The surface that this nanobody covers on a bacterial glutaredoxin is built around a helix near the C-terminus, with a strand on one side and a loop on the other. Acidic side chains surround a small nonpolar patch formed by an alanine and a leucine. All structures here are models, and the effects on binding are computed estimates that have not been tested by experiment.

Target sequence: MREVLIYTKVPCPYCTRAKALFNKKNVPFKEIDITDNPEAMREMVERSGRRTVPQIFIDGKSIGGCDDLYALYESGELEL

Starting nanobody sequence: QVQLQESGGGLVQAGGSLRLSCAVSGSISSFNRVGWYRQAPGKQREFVASILSNGVTLYRDSVKGRFTISRDNAKNTVYLQMNSLKPEDTAVYYCNALKLLGPGSGEYYHYWGQGTQVTVSS

The predicted pose of the binder on its target:
Amino acid sequence: MREVLIYTKVPCPYCTRAKALFNKKNVPFKEIDITDNPEAMREMVERSGRRTVPQIFIDGKSIGGCDDLYALYESGELEL
Amino acid sequence: QVQLQESGGGLVQAGGSLRLSCAVSGSISSFNRVGWYRQAPGKQREFVASILSNGVTLYRDSVKGRFTISRDNAKNTVYLQMNSLKPEDTAVYYCNALKLLGPGSGEYYHYWGQGTQVTVSS
Repeated sequence: MREVLIYTKVPCPYCTRAKALFNKKNVPFKEIDITDNPEAMREMVERSGRRTVPQIFIDGKSIGGCDDLYALYESGELEL
Repeated sequence: QVQLQESGGGLVQAGGSLRLSCAVSGSISSFNRVGWYRQAPGKQREFVASILSNGVTLYRDSVKGRFTISRDNAKNTVYLQMNSLKPEDTAVYYCNALKLLGPGSGEYYHYWGQGTQVTVSS
């Protein structure tokens, strides 16, 4: 079982695209919306080293953003 | 032109160990991750292990606990320590680097080495 956490904001087309993969694979995920939430933004930056959304964590590991997620999934490096 | 050069393959008895190296031309940090795939005769190439630019490691389930991927950024080299080798680990092992092209494009390139043969005898 994979534990998935996604930092997102509104609007964010890449966040929507990342969530679509997890929804398609029926993988539940927790979402932290950083819109107008400086503390959540700070936490995301501390954990990921990046200021952009989405930031995706799988089993506590920082995978990167939407493009990273799709590249790793399509290459077989992440099984969902 | 990106160049990846594998070394360290060979013949080993089951239960033995080998350490593969992949020397990466230029800066290894310019890639989103570097890793290893393998291909046995008549089979599809399959993922083995990778190390992301942020240091996160990913493993195929069948090698987890037996193989360890690591890197030395100063030497631009990625290593695969293979312990407790089994005959089913016999394959050509390929170093592979992945680079994302431009934000939002969804496009990326895989760069491949020439491969190194690992043969595990029973």

Numbering is sequential along each chain and follows no antibody scheme. In the starting model, the binder's Arg33, Tyr37, Phe47, Ser50 and Leu58 gather around Glu77 in the target's loop. From CDR2, Asn54, Val56 and Thr57 meet the target's strand at Lys61 and Ser62, while Leu52 and Leu58 rest against its Leu72. CDR3 lies along the target's helix, reaching Asp67, Asp68, Ala71 and Glu74. Each mutant makes one substitution in the running best, initially this starting design.

## Mutant 1: Leu100Ile

In the Leu100Ile mutant, the interaction with the target is predicted to be preserved. Leu100 in CDR3 lies against the target's Asp67 and Asp68, and isoleucine keeps these contacts while also reaching Ala71. The isomers have similar bulk and nonpolar character, which probably makes them interchangeable here. With no clear gain, leucine stays.

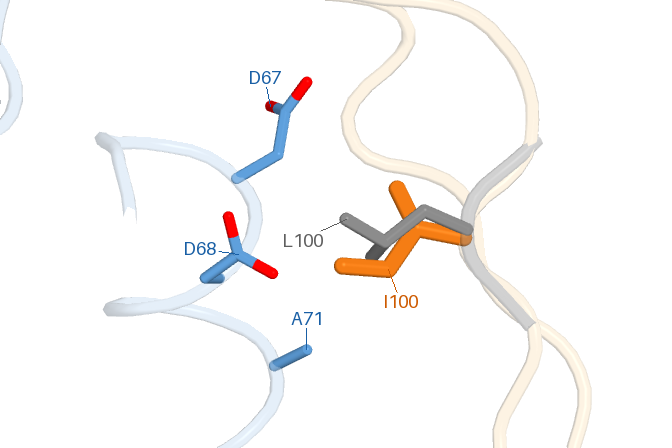
Leu100Ile, with the old side chain in gray, the new one in orange and the target's Asp67, Asp68 and Ala71 in blue. Only one of the repeated predictions is pictured each time, with dashes for its possible hydrogen bonds; the text follows the consensus of the predictions, so the two can differ.

## Mutant 2: Leu58Phe

With Leu58Phe, the binder is predicted to be far looser than the running best. At this CDR2 position, phenylalanine retains leucine's contacts with the target's Leu72 and Glu77 and adds Leu78. However, the binder's Tyr37 loses its hydrogen bonds to Glu77 and the Ser75 backbone, and its Leu52 comes away from Leu72. The larger ring seems to fit only at its neighbors' expense, and it is not kept.

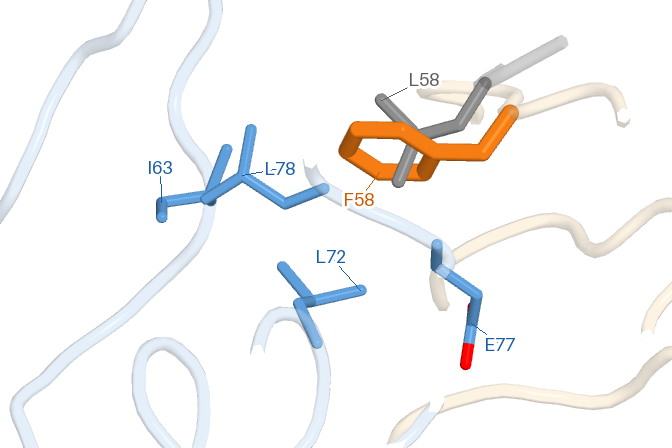
Leu58Phe beside the target's Ile63, Leu72, Glu77 and Leu78.

## Mutant 3: Leu100Phe

Taken on its own, Leu100Phe appears to disfavor binding in the model. Like isoleucine, the ring touches the target's Ala71 as well as Asp67 and Asp68, but now the binder's Leu98 loses contact with Ala71. The backbone of binder Gly104 switches its hydrogen bond from target Asp67 to Tyr14, and binder Arg33 gains contacts with Leu72 and Ser75. The added bulk may unsettle CDR3, and leucine is retained.

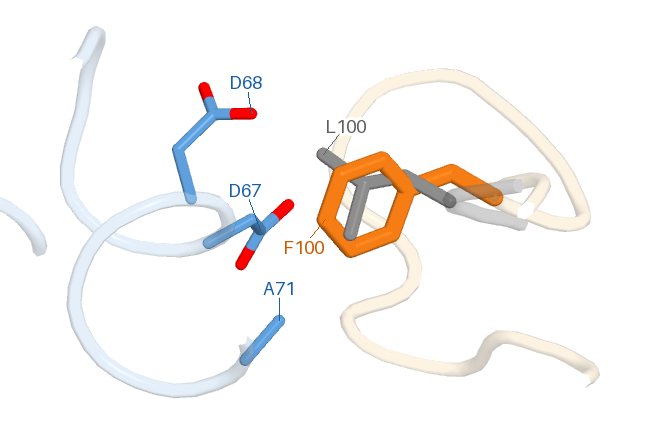
Leu100Phe with the target's Asp67, Asp68 and Ala71.

## Mutant 4: Leu58Thr

In the Leu58Thr mutant, the modeled interaction is about as strong as before. Threonine trades leucine's packing against the target's Leu72 and Glu77 for a hydrogen bond to Lys61. The pose shifts: binder Tyr37 gives up Glu77 and rearranges on Ser75, binder Phe47 leaves Gly76, and binder Arg33 reaches Leu72. Gains and losses apparently balance, and the running best is unchanged.

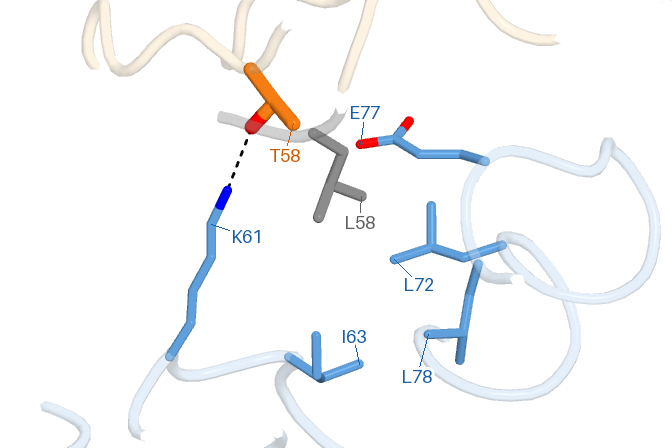
Leu58Thr among the target's Lys61, Ile63, Leu72, Glu77 and Leu78.

## Mutant 5: Arg33Leu

Arg33Leu is expected to leave the binder much looser than the running best. Arg33 in CDR1 lies against the target's Glu77 and forms a salt bridge with it. The mutant cannot be placed reliably on the target, so its contacts cannot show whether the harm comes from removing arginine or from introducing a branched, nonpolar side chain near a carboxylate. The substitution is dropped.

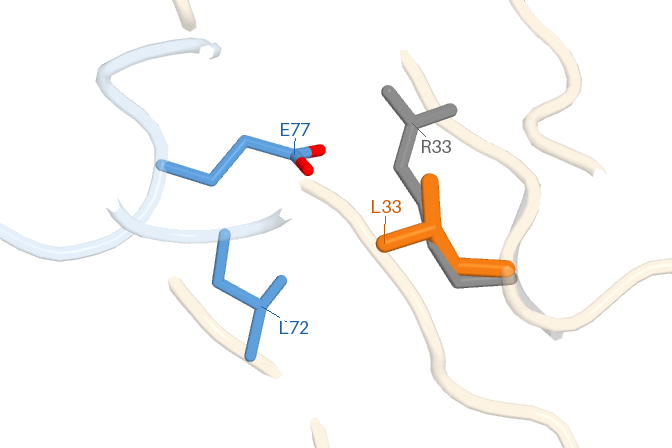
Arg33Leu near the target's Leu72 and Glu77.

## Mutant 6: Asn32Asp

By itself, Asn32Asp appears neutral for predicted binding. Asn32 in CDR1 only grazes the target's Asp68, and aspartate puts a like charge beside it. The binder's Leu52 also loses its contact with Leu72, and its Leu58 with Glu77. Water may screen the repulsion at so marginal a contact, but nothing is gained and asparagine stays.

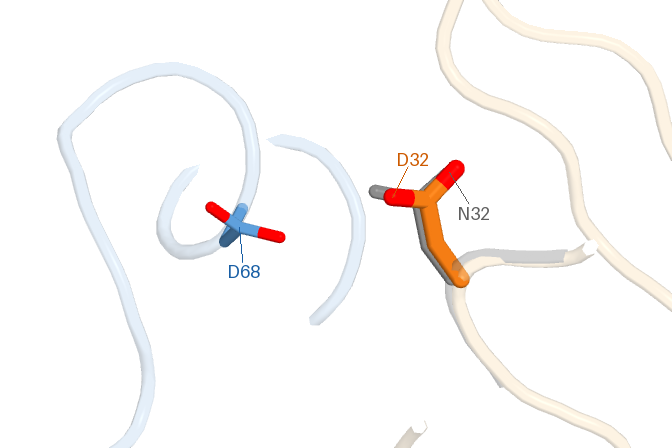
Asn32Asp beside the target's Asp68.

## Mutant 7: Val56Ala

In the Val56Ala mutant, the computed interaction is weakened. Val56 in CDR2 rests against the target's Lys61, whereas alanine merely brushes Ser62. Lysine offers a hydrocarbon stem beneath its charge, and alanine is probably too short to cover it. New packing between binder Tyr108 and target Glu74 does not make up the difference, so valine remains.

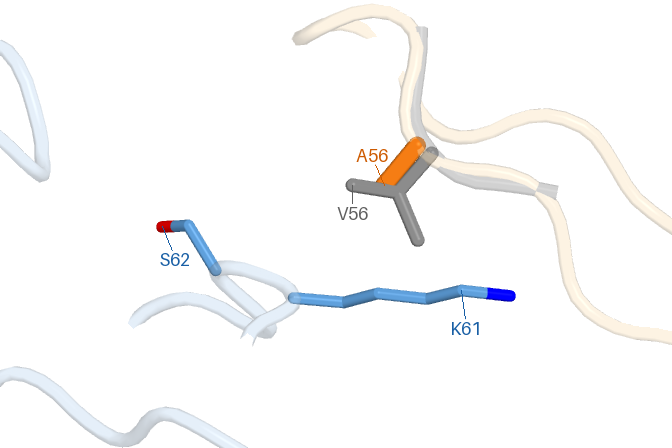
Val56Ala with the target's Lys61 and Ser62.

## Mutant 8: His110Asn

The prediction for His110Asn is a far looser binder than the running best. His110 in CDR3 makes only glancing contact with the target's Ser75, and asparagine has no lasting contact with the target. Binder Leu58 also loses its packing against Glu77. These small changes do not explain so large a penalty. Histidine is kept.

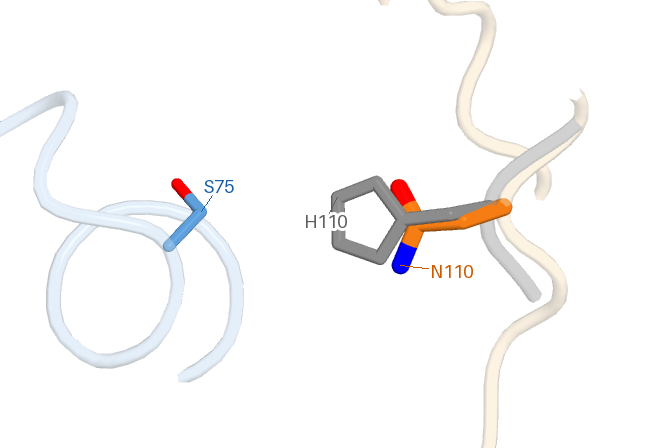
His110Asn near the target's Ser75.

## Mutant 9: Gly106Tyr

Taken alone, Gly106Tyr appears strongly unfavorable to modeled binding. Gly106 in CDR3 scarcely reaches the target's Asp67, while tyrosine spreads over Tyr14, Arg17 and Asp67. The extra contacts do not account for the loss. One possibility is that the loop needs a backbone shape that glycine adopts more easily, and the substitution is set aside.

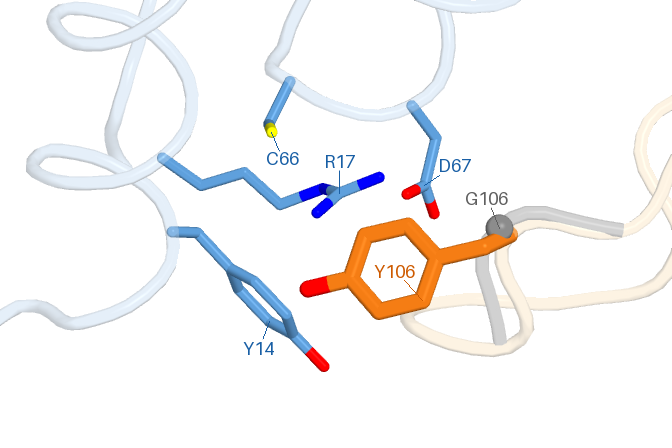
Gly106Tyr with the target's Tyr14, Arg17, Cys66 and Asp67.

## Mutant 10: Leu52Arg

In the Leu52Arg mutant, the interaction is predicted to be greatly weakened. Leu52 in CDR2 makes a nonpolar contact with the target's Leu72, and with arginine the model finds no dependable binding arrangement. A long, charged side chain would plausibly be costly to bury against this patch, even on an otherwise acidic surface. Leucine stays.

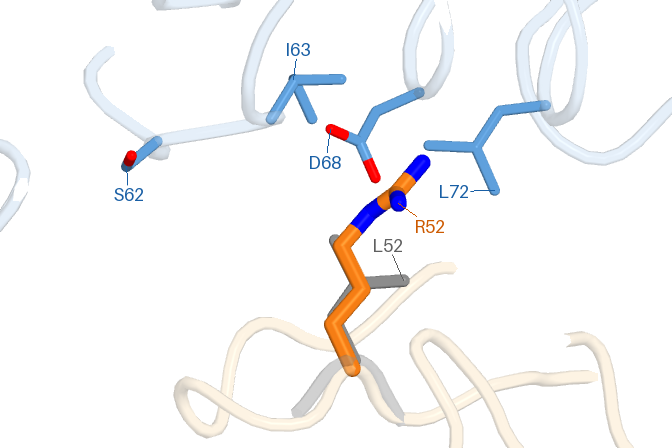
Leu52Arg, laid onto the earlier design's pose, with the target's Ser62, Ile63, Asp68 and Leu72.

## Mutant 11: Gly102Asp

With Gly102Asp, predicted binding is on par with the running best. Glycine and aspartate alike make only slight contact with the target's Asp67. This CDR3 position seems peripheral enough to tolerate a negative charge, but the substitution brings no advantage and is not adopted.

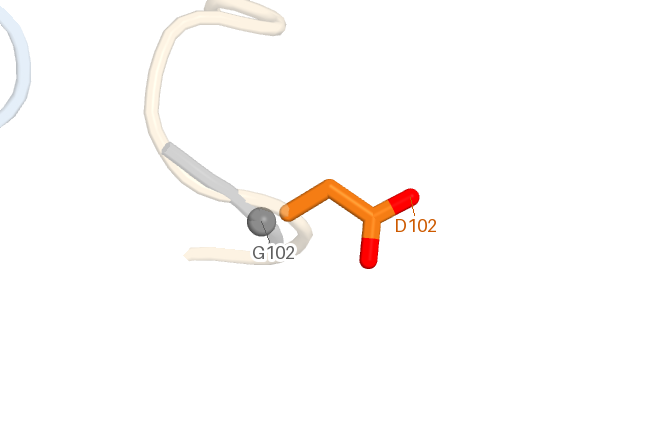
Gly102Asp, with no target residue close enough to be drawn.

## Mutant 12: Tyr108Ser

On its own, Tyr108Ser is predicted to disfavor binding. Tyr108 in CDR3 covers the target's Ala71 and forms a hydrogen bond with Glu74. Serine makes no stable contact, and the binder's Leu98 and Leu58 lose their packing against Ala71 and Glu77, respectively. A hydroxyl alone seems insufficient without the ring's reach and nonpolar surface, so tyrosine remains.

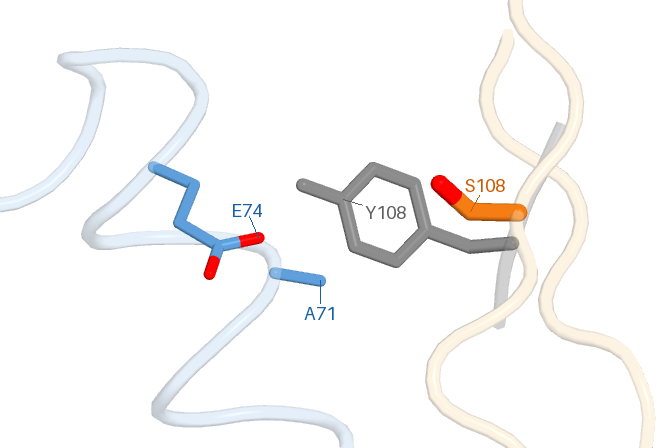
Tyr108Ser beside the target's Ala71 and Glu74.

## Mutant 13: Tyr109Arg

In the Tyr109Arg mutant, the predicted interaction is strengthened. Neither side chain at this CDR3 position touches the target consistently, and the only contact lost is that of binder Leu58 with target Glu77, so direct contacts do not explain the gain. Longer-range attraction between arginine and the acidic surface is a possible cause. The mutant becomes the running best, and Arg109 is carried forward.

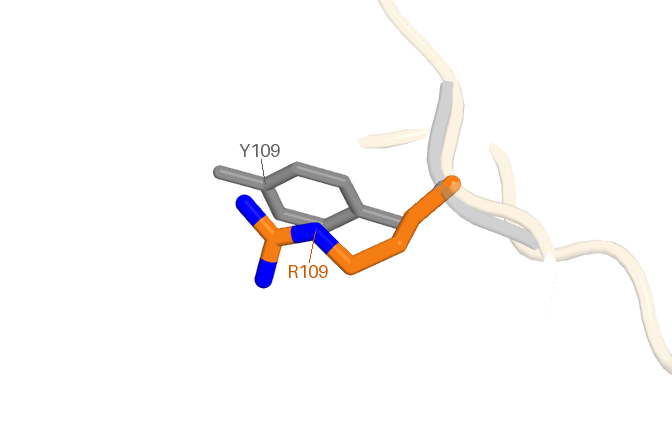
Tyr109Arg, with no target residue near enough to be shown.

## Mutant 14: Leu58Phe with Arg109

Leu58Phe, now made alongside Arg109, is expected to give a far looser binder than the running best. Here leucine lies against the target's Leu72 and Leu78, and phenylalanine against Leu72 and Glu77. Binder Leu52 gains contact with Ile63, but hydrogen bonds are lost from binder Tyr37 to the Ser75 backbone and from the binder's Thr57 backbone to Lys61. The disturbance of Tyr37 in both backgrounds suggests crowding, and leucine again stays.

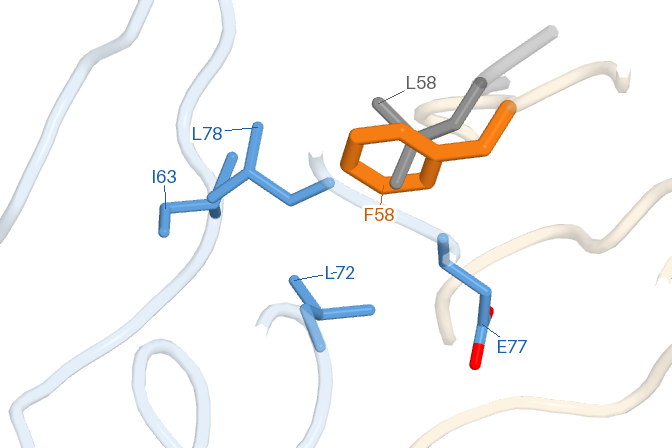
Leu58Phe with the target's Ile63, Leu72, Glu77 and Leu78.

## Mutant 15: Leu58Arg

As a single change, Leu58Arg appears to disfavor modeled binding strongly. Arginine replaces packing against the target's Leu72 and Leu78 with a salt bridge to Glu77. The binder's Arg33 and Gly106 gain contacts and its Tyr37 alters its bond to Ser75, but its Asn54 and Val56 lose their hold on the target's strand. Since threonine is tolerated while phenylalanine and arginine are not, size seems to be the main constraint here. The substitution is not kept.

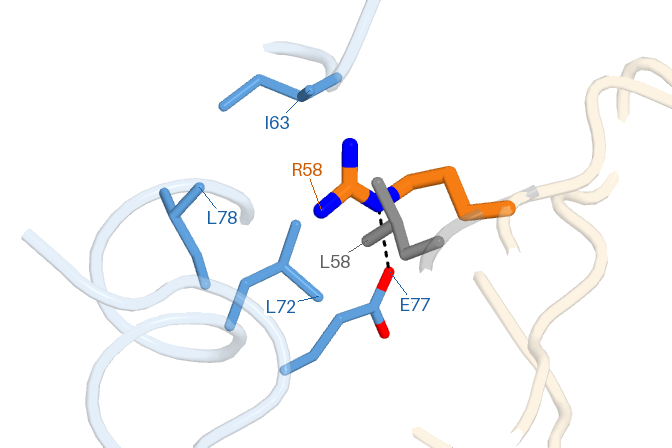
Leu58Arg among the target's Ile63, Leu72, Glu77 and Leu78.

## Mutant 16: Arg33Ala

In the Arg33Ala mutant, the computed interaction is strengthened. Alanine gives up the salt bridge and only grazes the target's Glu77. The binder's Tyr37 and Leu58 now pack against that glutamate, with Leu58 leaving target Leu78. A small residue may let these neighbors close in where leucine at position 33 could not, although leucine was tried without Arg109. This mutant becomes the running best.

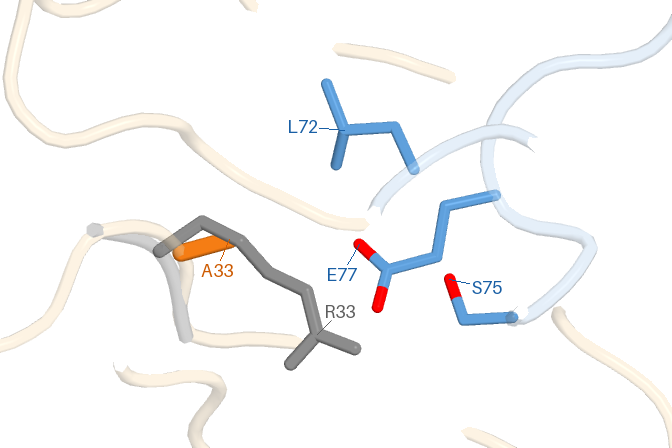
Arg33Ala near the target's Leu72, Ser75 and Glu77.

## The resulting design and the target's preferences

The best design overall combines Arg33Ala and Tyr109Arg. It is predicted to bind far better than the starting nanobody, and its interface is modeled with confidence.

Final sequence: QVQLQESGGGLVQAGGSLRLSCAVSGSISSFNAVGWYRQAPGKQREFVASILSNGVTLYRDSVKGRFTISRDNAKNTVYLQMNSLKPEDTAVYYCNALKLLGPGSGEYRHYWGQGTQVTVSS

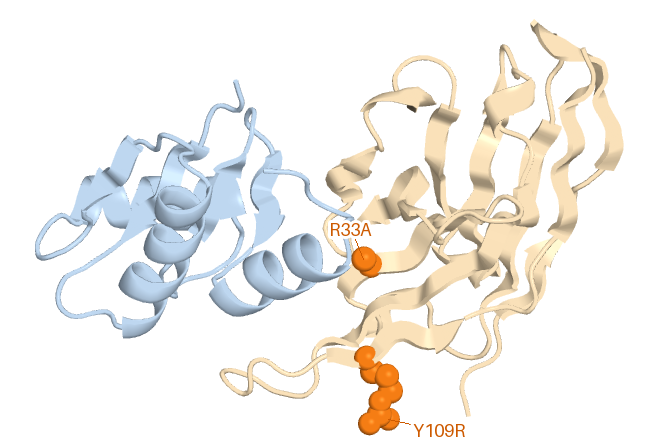
The whole final complex, with the target in pale blue, the binder in pale orange and the substituted side chains, Ala33 and Arg109, as orange spheres.

The predictions favor a binder that surrounds the target's Glu77 with neutral groups: hydrogen bonds from Tyr37 and Ser50, and packing from Tyr37, Phe47 and Leu58. Of the residues tried at neighboring position 33, alanine does best. The binder's Asn54 and the backbones of Thr57 and Gly104 add hydrogen bonds elsewhere, although these positions, like 37, 47 and 50, are not probed by substitution.

For packing, the models favor medium-sized aliphatic side chains on the binder, with Leu52 and Leu58 against the target's Leu72, Val56 against Lys61, and leucine or isoleucine at position 100 along the helix. Binder Tyr108 joins Leu98 over Ala71 and has the length to reach Glu74. At the margins, the predictions support keeping Gly106 and His110 and placing arginine at 109, for reasons that direct contacts leave unresolved.

They disfavor phenylalanine at binder positions 58 and 100, arginine at 52 and 58, leucine at 33, and shortened side chains at 56 and 108. On this surface, an added contact or salt bridge is a poor guide to predicted binding unless its effect on the neighboring residues is also weighed.